Biochemist: The target is glutaredoxin-like protein C5orf63 homolog isoform X2 from Sophophora, or possibly one domain of it: MKLNILRYTELPPGHVLPILTLYTKEPCPLCDDLVAQLEDKFAGQFELKKVFIDKKENVRYLRLFRHDIPVLFFNGQFLCMHRLNEDALTERLAAFKNDMEASQMD

The starting binder is a nanobody: QVQLQESGGGLVQPGGSLRLSCAASGSILLILETGWYRQTPGNQRELVATIYSDGGIEYADSLKGRFTISRENAENTVYLQMNSLKPEDTAIYYCKYLVITRSGELSSYWGQGTQVTVSS

Numbering each chain sequentially, where does the nanobody sit?

Structural biologist: All structures and effects here are computed predictions, with no binding measurements behind them. The site includes the target's helical Arg60, Arg63, Leu64 and Phe65, the following loop with Arg66 and Asp68, and strand residues Phe73, Gln77, Phe78 and Met81. The nanobody's CDR1 lays leucines against Phe65, Phe78 and Met81, CDR2 faces Arg63 and Arg66, and CDR3 reaches Leu64 and Phe78.

Biochemist: Every swap is in the nanobody. What about valine in place of Leu32, with aspartate in place of Tyr52?

Structural biologist: The pair is strongly disfavored by the calculation. Leu32 in CDR1 rests on target Phe65, and Tyr52 in CDR2 on target Arg63, but the mutant has no reliable placement. Both side chains shrink, so lost packing is plausible, though I can't divide the blame.

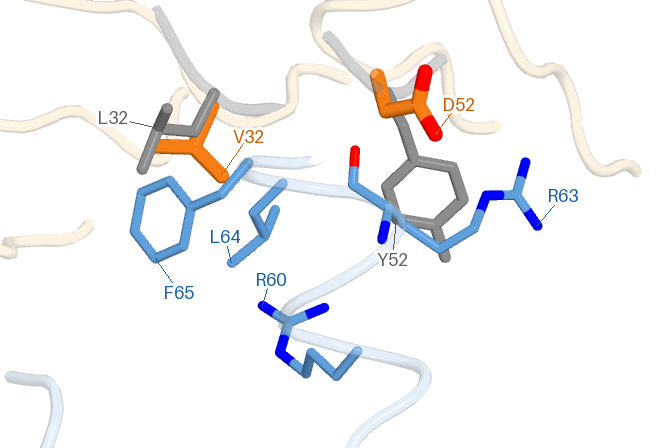
Valine for Leu32 and aspartate for Tyr52, overlaid on the earlier pose near target Arg63 and Phe65, with old side chains gray, new ones orange and target residues blue. The close-ups each come from a single predicted structure, whose polar contacts are dashed; some don't hold up in repeat predictions, and the text doesn't count them.

Biochemist: And lysine in place of Leu106, in CDR3?

Structural biologist: Predicted affinity decreases. Leucine grazes target Phe73, while lysine finds no lasting partner. The nanobody's Ser53 also trades its hydrogen bonds to the target backbone for packing on Leu64. A charged tip may suit this nonpolar spot poorly.

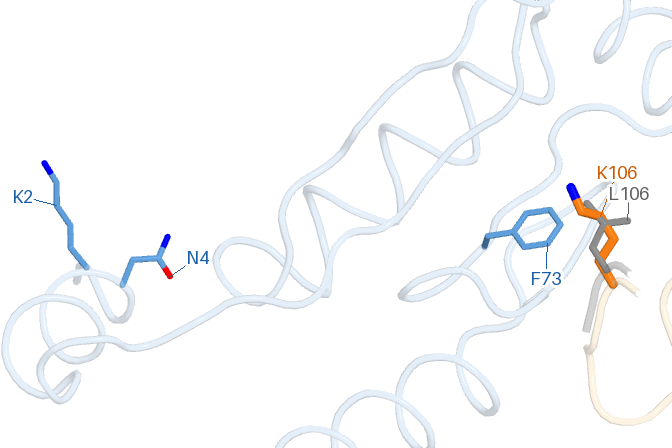
Lysine for Leu106, with target Lys2, Asn4 and Phe73.

Biochemist: What does valine in place of Asp54 do?

Structural biologist: The predicted effect is strongly negative. This CDR2 aspartate lies against target Arg63 and Arg66 and forms a salt bridge with the latter. Valine cannot pair with a charge, which probably explains why the model finds no convincing pose.

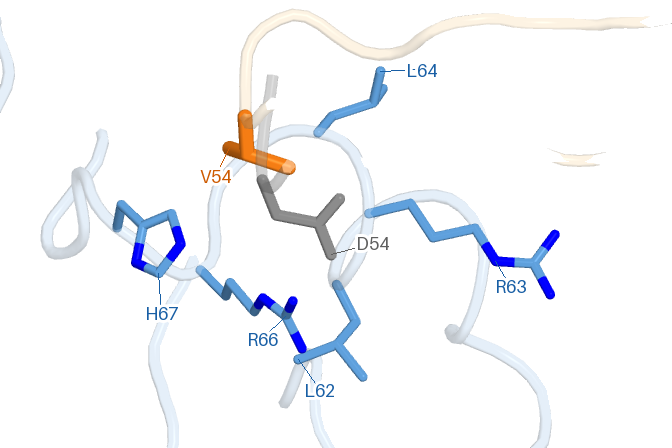
Valine for Asp54, with target Arg63, Arg66 and His67.

Biochemist: Take methionine in place of Leu30 and arginine in place of Tyr52.

Structural biologist: That mutant is disfavored by the calculation. Methionine keeps leucine's contact with target Met81 and adds Phe78. Arginine gives up tyrosine's packing on target Arg63 and lands near Arg66, positive against positive. The pose shifts, costing the nanobody's Glu33 its salt bridge to Arg60 and Ser53 its hydrogen bonds. I suspect repulsion, but neither swap appears alone.

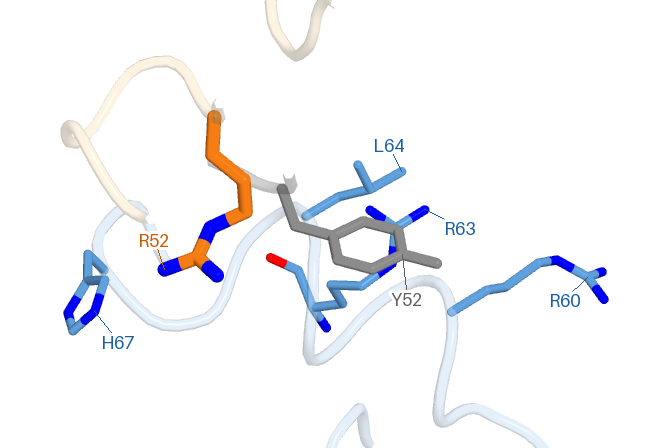
Arginine for Tyr52, with target Arg60, Arg63 and Leu64.

Biochemist: How about arginine in place of Ser53?

Structural biologist: Predicted affinity increases, making this the running best. Serine hydrogen-bonds to the backbone of target Arg63 and Leu64, whereas the longer arginine forms a salt bridge with target Asp68. Reaching an acid in this largely basic stretch apparently outweighs those bonds.

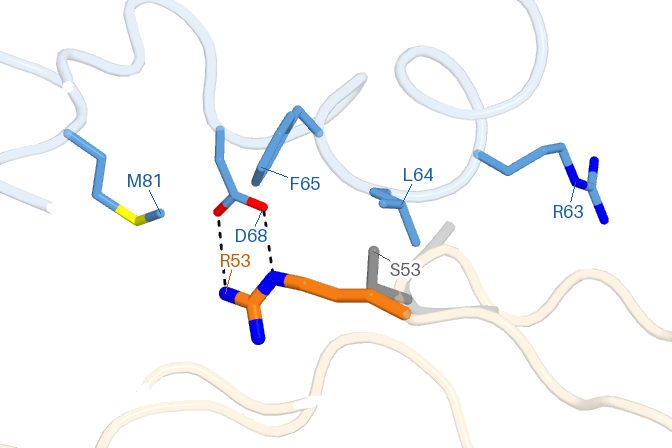
Arginine for Ser53, with target Arg63, Leu64 and Asp68.

Biochemist: Keeping Arg53, what of tyrosine in place of Glu105?

Structural biologist: The predicted effect is negative. The CDR3 glutamate has no stable partner, and tyrosine does pack against target Gln77. However, the nanobody's Asp54 loses a backbone hydrogen bond to target Arg63, so a local gain may carry a cost elsewhere.

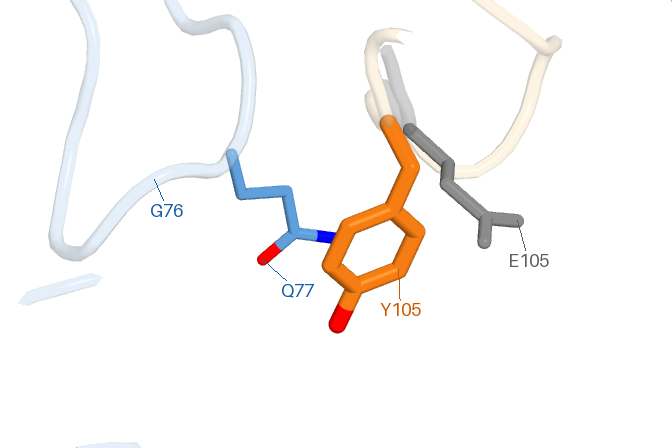
Tyrosine for Glu105, with target Gly76 and Gln77.

Biochemist: Suppose we put valine in place of both Glu33 and Gly104.

Structural biologist: Predicted affinity is essentially unchanged, and the running best stands. Val33 only brushes target Leu64, giving up the Arg60 salt bridge, but the nanobody's Lys96 also no longer sits near that like charge. Val104 packs on target Gln77 and Phe78, replacing glycine's backbone hydrogen bond to Phe78. In CDR1, Leu30 gains Phe78 while Leu32 loses Phe65. These changes may cancel.

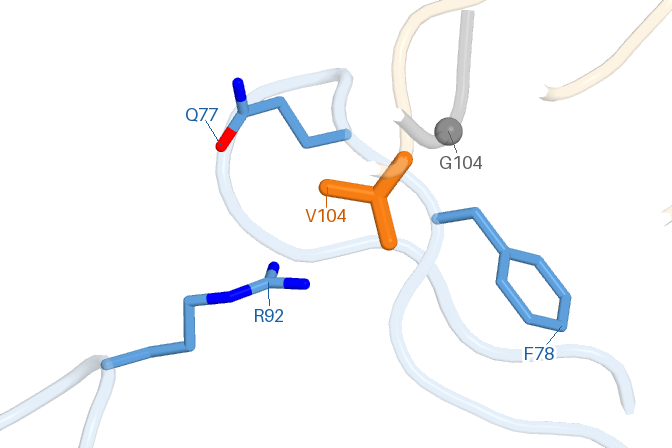
Valine for Gly104, with target Gln77, Phe78 and Arg92.

Biochemist: Proline in place of Ser103, and glycine in place of Leu106?

Structural biologist: Predicted affinity decreases sharply, and no trustworthy pose remains. Ser103 makes a backbone hydrogen bond to target Gln77, while Leu106 has no persistent contact in the running best. Proline restricts a backbone and glycine loosens it, so either could disturb the shape of CDR3.

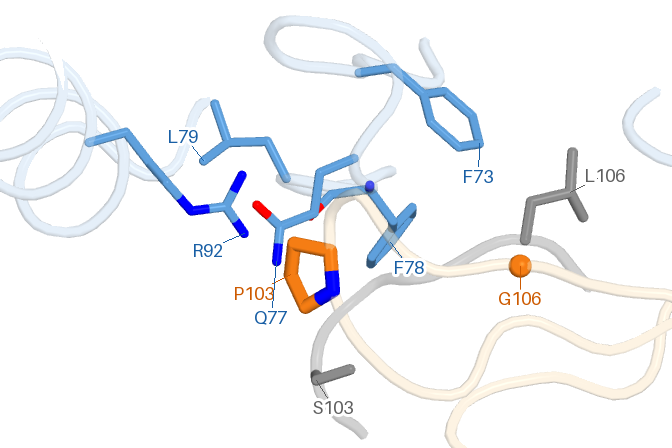
Proline for Ser103 and glycine for Leu106, overlaid on the earlier pose near target Phe73, Gln77 and Phe78.

Biochemist: Consider glutamate in place of Leu98, with tyrosine in place of both Ile100 and Leu106.

Structural biologist: The calculation disfavors that heavily and cannot place the nanobody with confidence. Leu98 normally packs on target Leu64 and Ile100 on target Phe78, with Leu106 unengaged. A charge and a bulkier ring may fit those nonpolar contacts badly, though the swaps can't be separated.

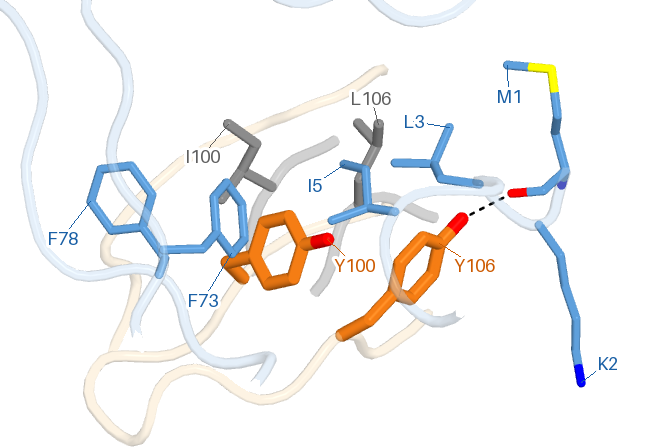
Tyrosines for Ile100 and Leu106, with target Ile5, Phe73 and Phe78.

Biochemist: What about asparagine in place of Arg53, histidine in place of Gly104 and arginine in place of Leu106?

Structural biologist: The predicted effect is large and negative, with no dependable pose. Asparagine cannot keep the salt bridge to target Asp68, and histidine adds bulk where glycine's backbone bonds to target Phe78. Arginine puts a charge at 106, where lysine was disfavored. Any of these could contribute.

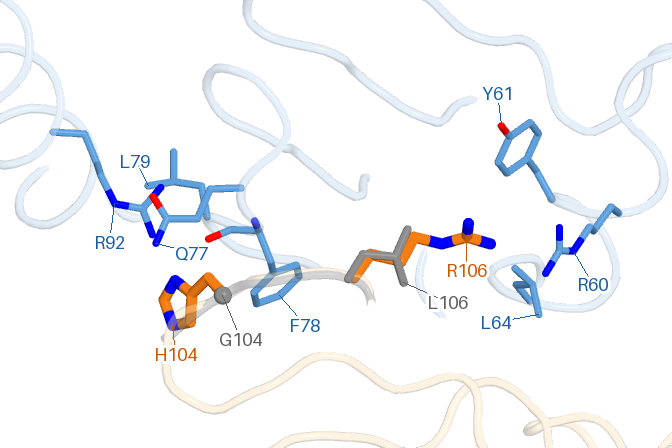
Histidine for Gly104 and arginine for Leu106, overlaid on the earlier pose near target Leu64, Gln77 and Phe78.

Biochemist: And phenylalanine in place of Leu29, isoleucine in place of Leu106 and aspartate in place of Ser108?

Structural biologist: This mutant is favored by the calculation and becomes the running best. Phe29 keeps leucine's packing on target Phe78, now pairing aromatic side chains. Ile106 settles against target Phe73, which leucine was not steadily touching. Position 108 has no lasting contact either way. Better nonpolar packing seems likely, but the credit belongs to the set.

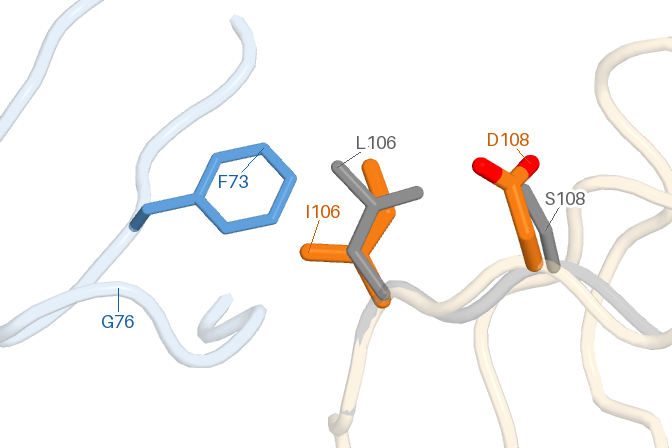
Isoleucine for Leu106 and aspartate for Ser108, with target Phe73 and Gly76.

Biochemist: From there, isoleucine in place of Arg53, with tyrosine in place of both Asp54 and Ile100?

Structural biologist: Predicted affinity decreases steeply, and the placement becomes uncertain. Arg53 packs on target Leu64 and pairs with Asp68, while Asp54 pairs with target Arg66. Uncharged replacements can make neither salt bridge, which may be enough, although Ile100's fit against target Phe78 is also at stake.

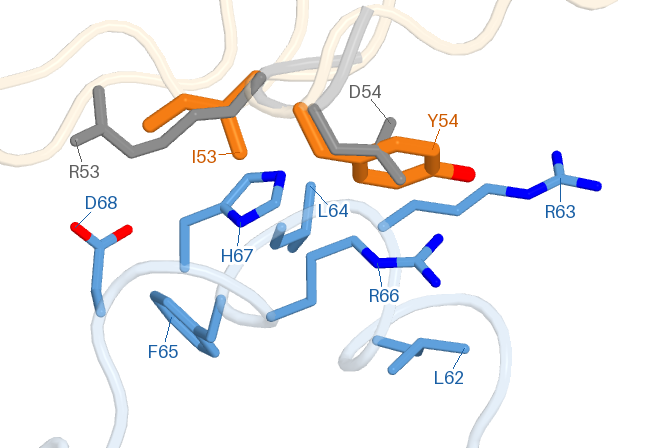
Isoleucine for Arg53 and tyrosine for Asp54, overlaid on the earlier pose near target Leu64, Arg66 and Asp68.

Biochemist: How does arginine in place of Leu30 fare with tyrosine in place of Glu105?

Structural biologist: The predicted effect is negative. Arg30 retains leucine's contact with target Met81 and adds a salt bridge to Asp68, and Tyr105 meets target Gln77, where glutamate had no partner. Those gains don't explain the decline. Possibly Asp68, already paired with the nanobody's Arg53, has little to offer another arginine.

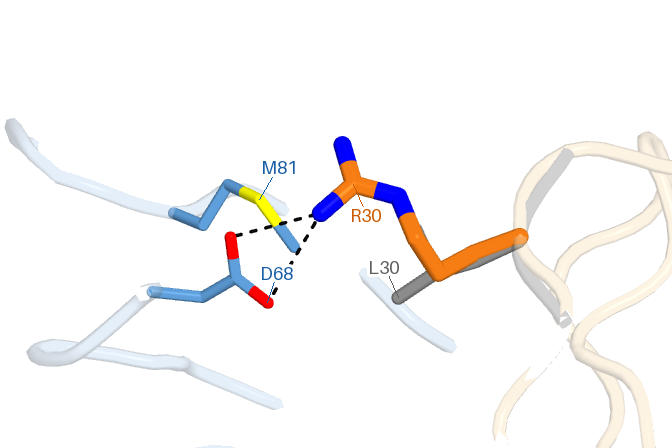
Arginine for Leu30 near target Asp68 and Met81, with the old binder overlaid on the new pose.

Biochemist: Aspartate in place of Glu58?

Structural biologist: The predicted effect is about neutral, so Glu58 stays. In the running best this CDR2 residue forms a salt bridge with target Arg63, and the shorter acid does too. Exact length seems to matter little here.

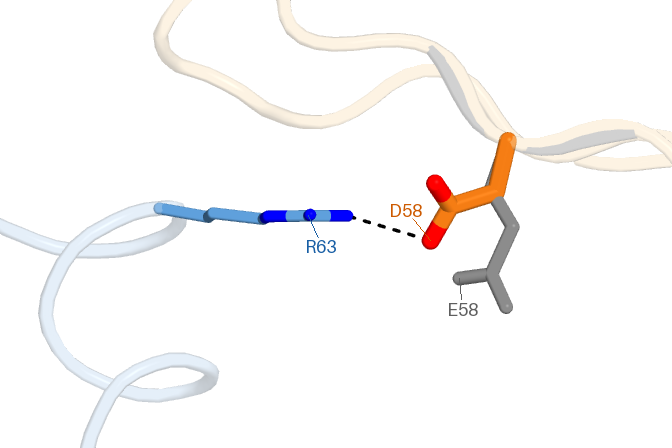
Aspartate for Glu58 near target Arg63, with the old binder overlaid on the new pose.

Biochemist: What happens with phenylalanine in place of Arg53 and glutamine in place of Asp54?

Structural biologist: They are strongly disfavored by the calculation, which yields no credible pose. The charges that pair with target Asp68 and Arg66 are both gone. Glutamine can still hydrogen-bond, but polarity alone apparently fails to rescue this combination.

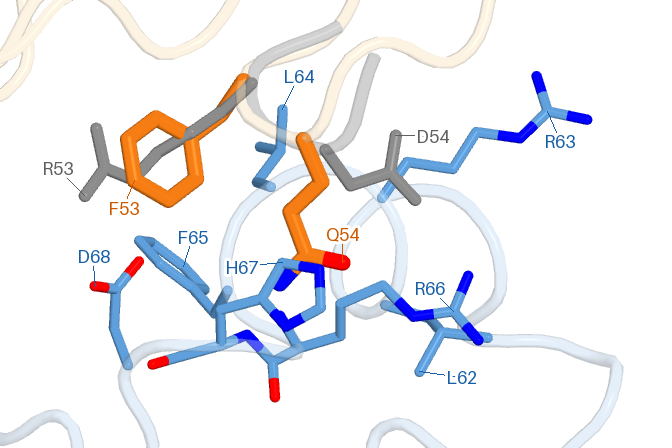
Phenylalanine for Arg53 and glutamine for Asp54, overlaid on the earlier pose near target Arg63, Arg66 and Asp68.

Biochemist: Phenylalanine in place of Leu30, plus methionine in place of Leu32?

Structural biologist: Predicted affinity decreases greatly. Phe30 spreads from target Met81 onto Phe65 and Asp68, and Met32 keeps leucine's contacts with target Leu64 and Phe65. The nanobody's Phe29 also gains Met81, and its Lys96 is no longer near Arg60. That all looks harmless, so the contacts leave the drop unexplained.

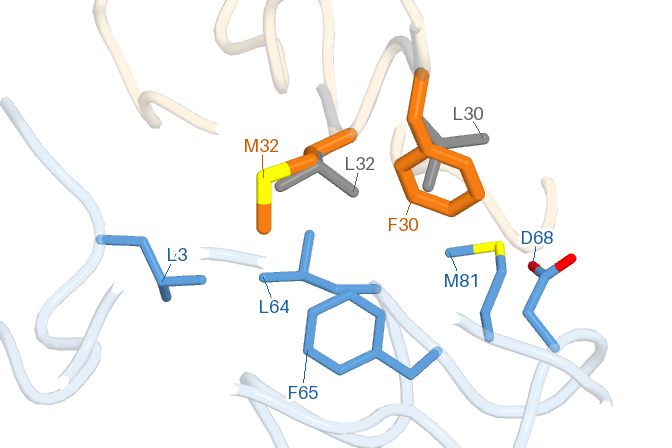
Phenylalanine for Leu30 and methionine for Leu32 near target Leu64, Phe65, Asp68 and Met81, with the old binder overlaid on the new pose.

Biochemist: And serine in place of Gly56, with tyrosine in place of Glu105?

Structural biologist: The predicted effect is positive, and this is now the running best. Neither old residue holds a steady contact. Ser56 in CDR2 lightly touches target Arg63, and Tyr105 lies against target Gly76 as well as Gln77. Since this tyrosine appeared in disfavored mutants, its value may depend on context, or serine may supply the gain.

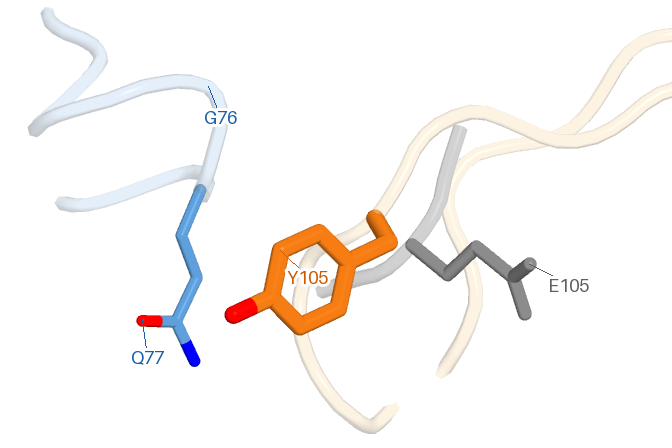
Tyrosine for Glu105 near target Gly76 and Gln77, with the old binder overlaid on the new pose.

Biochemist: On that background, arginine in place of Leu30 and alanine in place of Glu33?

Structural biologist: The calculation disfavors the pair. Leu30 only skims target Met81, whereas arginine packs there and pairs with Asp68. Ala33 forfeits the salt bridge to target Arg60 and just grazes Leu64, and the nanobody's Lys96 no longer sits near Arg60. The lost bridge may contribute, but Val33 was tolerated without it, so Arg30 is also suspect.

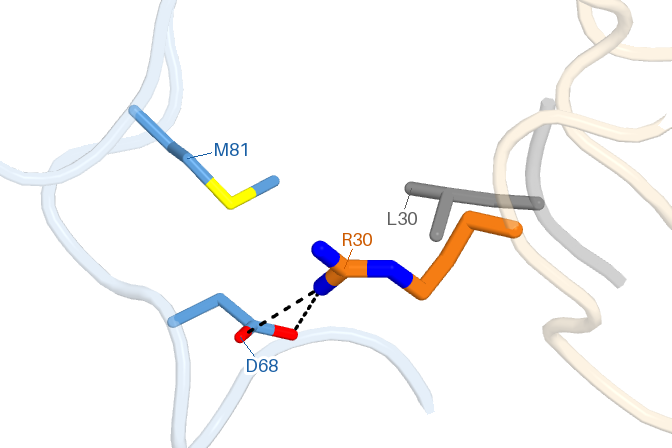
Arginine for Leu30, with target Asp68 and Met81.

Biochemist: What about glutamine in place of Tyr52 and aspartate in place of Ser56?

Structural biologist: Predicted affinity decreases substantially. Glutamine still lies against target Arg63, and Asp56 turns serine's light touch there into a salt bridge. The nanobody's Asp54 gains target His67 and its Leu98 gains Leu64. But its Leu32 and Arg53 come off Leu64, and Asp54 loses its backbone bond to Arg63. Perhaps the tyrosine ring helps seat this region.

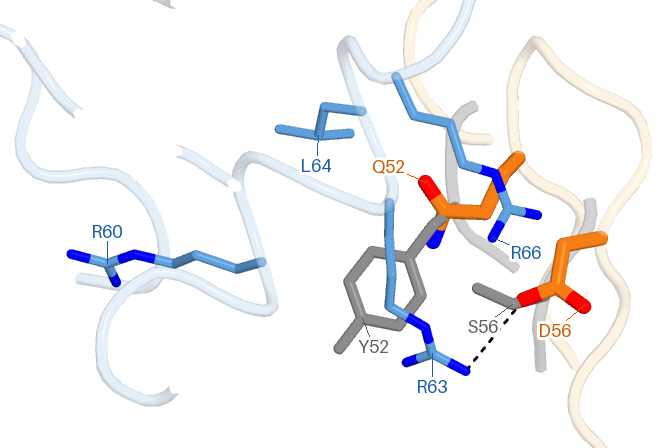
Glutamine for Tyr52 and aspartate for Ser56, with target Arg60, Arg63, Leu64 and Arg66.

Biochemist: Which design comes out best overall?

Structural biologist: The one carrying Phe29, Arg53, Ser56, Tyr105, Ile106 and Asp108. Its modelled interface is confident, and the calculation strongly favors it over the start: QVQLQESGGGLVQPGGSLRLSCAASGSIFLILETGWYRQTPGNQRELVATIYRDGSIEYADSLKGRFTISRENAENTVYLQMNSLKPEDTAIYYCKYLVITRSGYISDYWGQGTQVTVSS

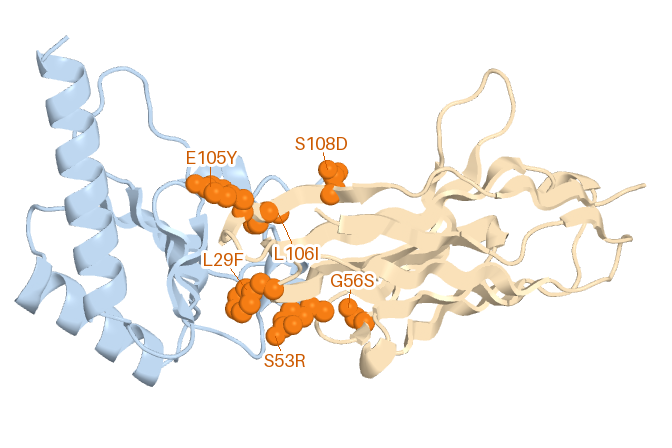
The final complex, with the target pale blue, the binder pale orange and side chains that differ from the start as orange spheres.

Biochemist: So what does this target want from a binder?

Structural biologist: The predictions favor complementary charges in CDR2: arginine at 53 for target Asp68, aspartate at 54 for target Arg66, and either acid at 58 for target Arg63, with Tyr52 packed alongside. Glu33 pairs with target Arg60 but seems more negotiable.

They also favor nonpolar packing, with Leu32 on target Leu64 and Phe65, Phe29 and Ile100 on Phe78, and Ile106 on Ile5 and Phe73. The nanobody's Ser103 and Gly104 add backbone hydrogen bonds to target Gln77 and Phe78, while Tyr105 is favored only in combination.

The predictions argue against removing the charges at 53 and 54, putting a positive charge at 106, or replacing Leu30 or Tyr52, though much of that evidence comes from combined swaps. Extra contacts, even salt bridges, don't guarantee higher predicted affinity.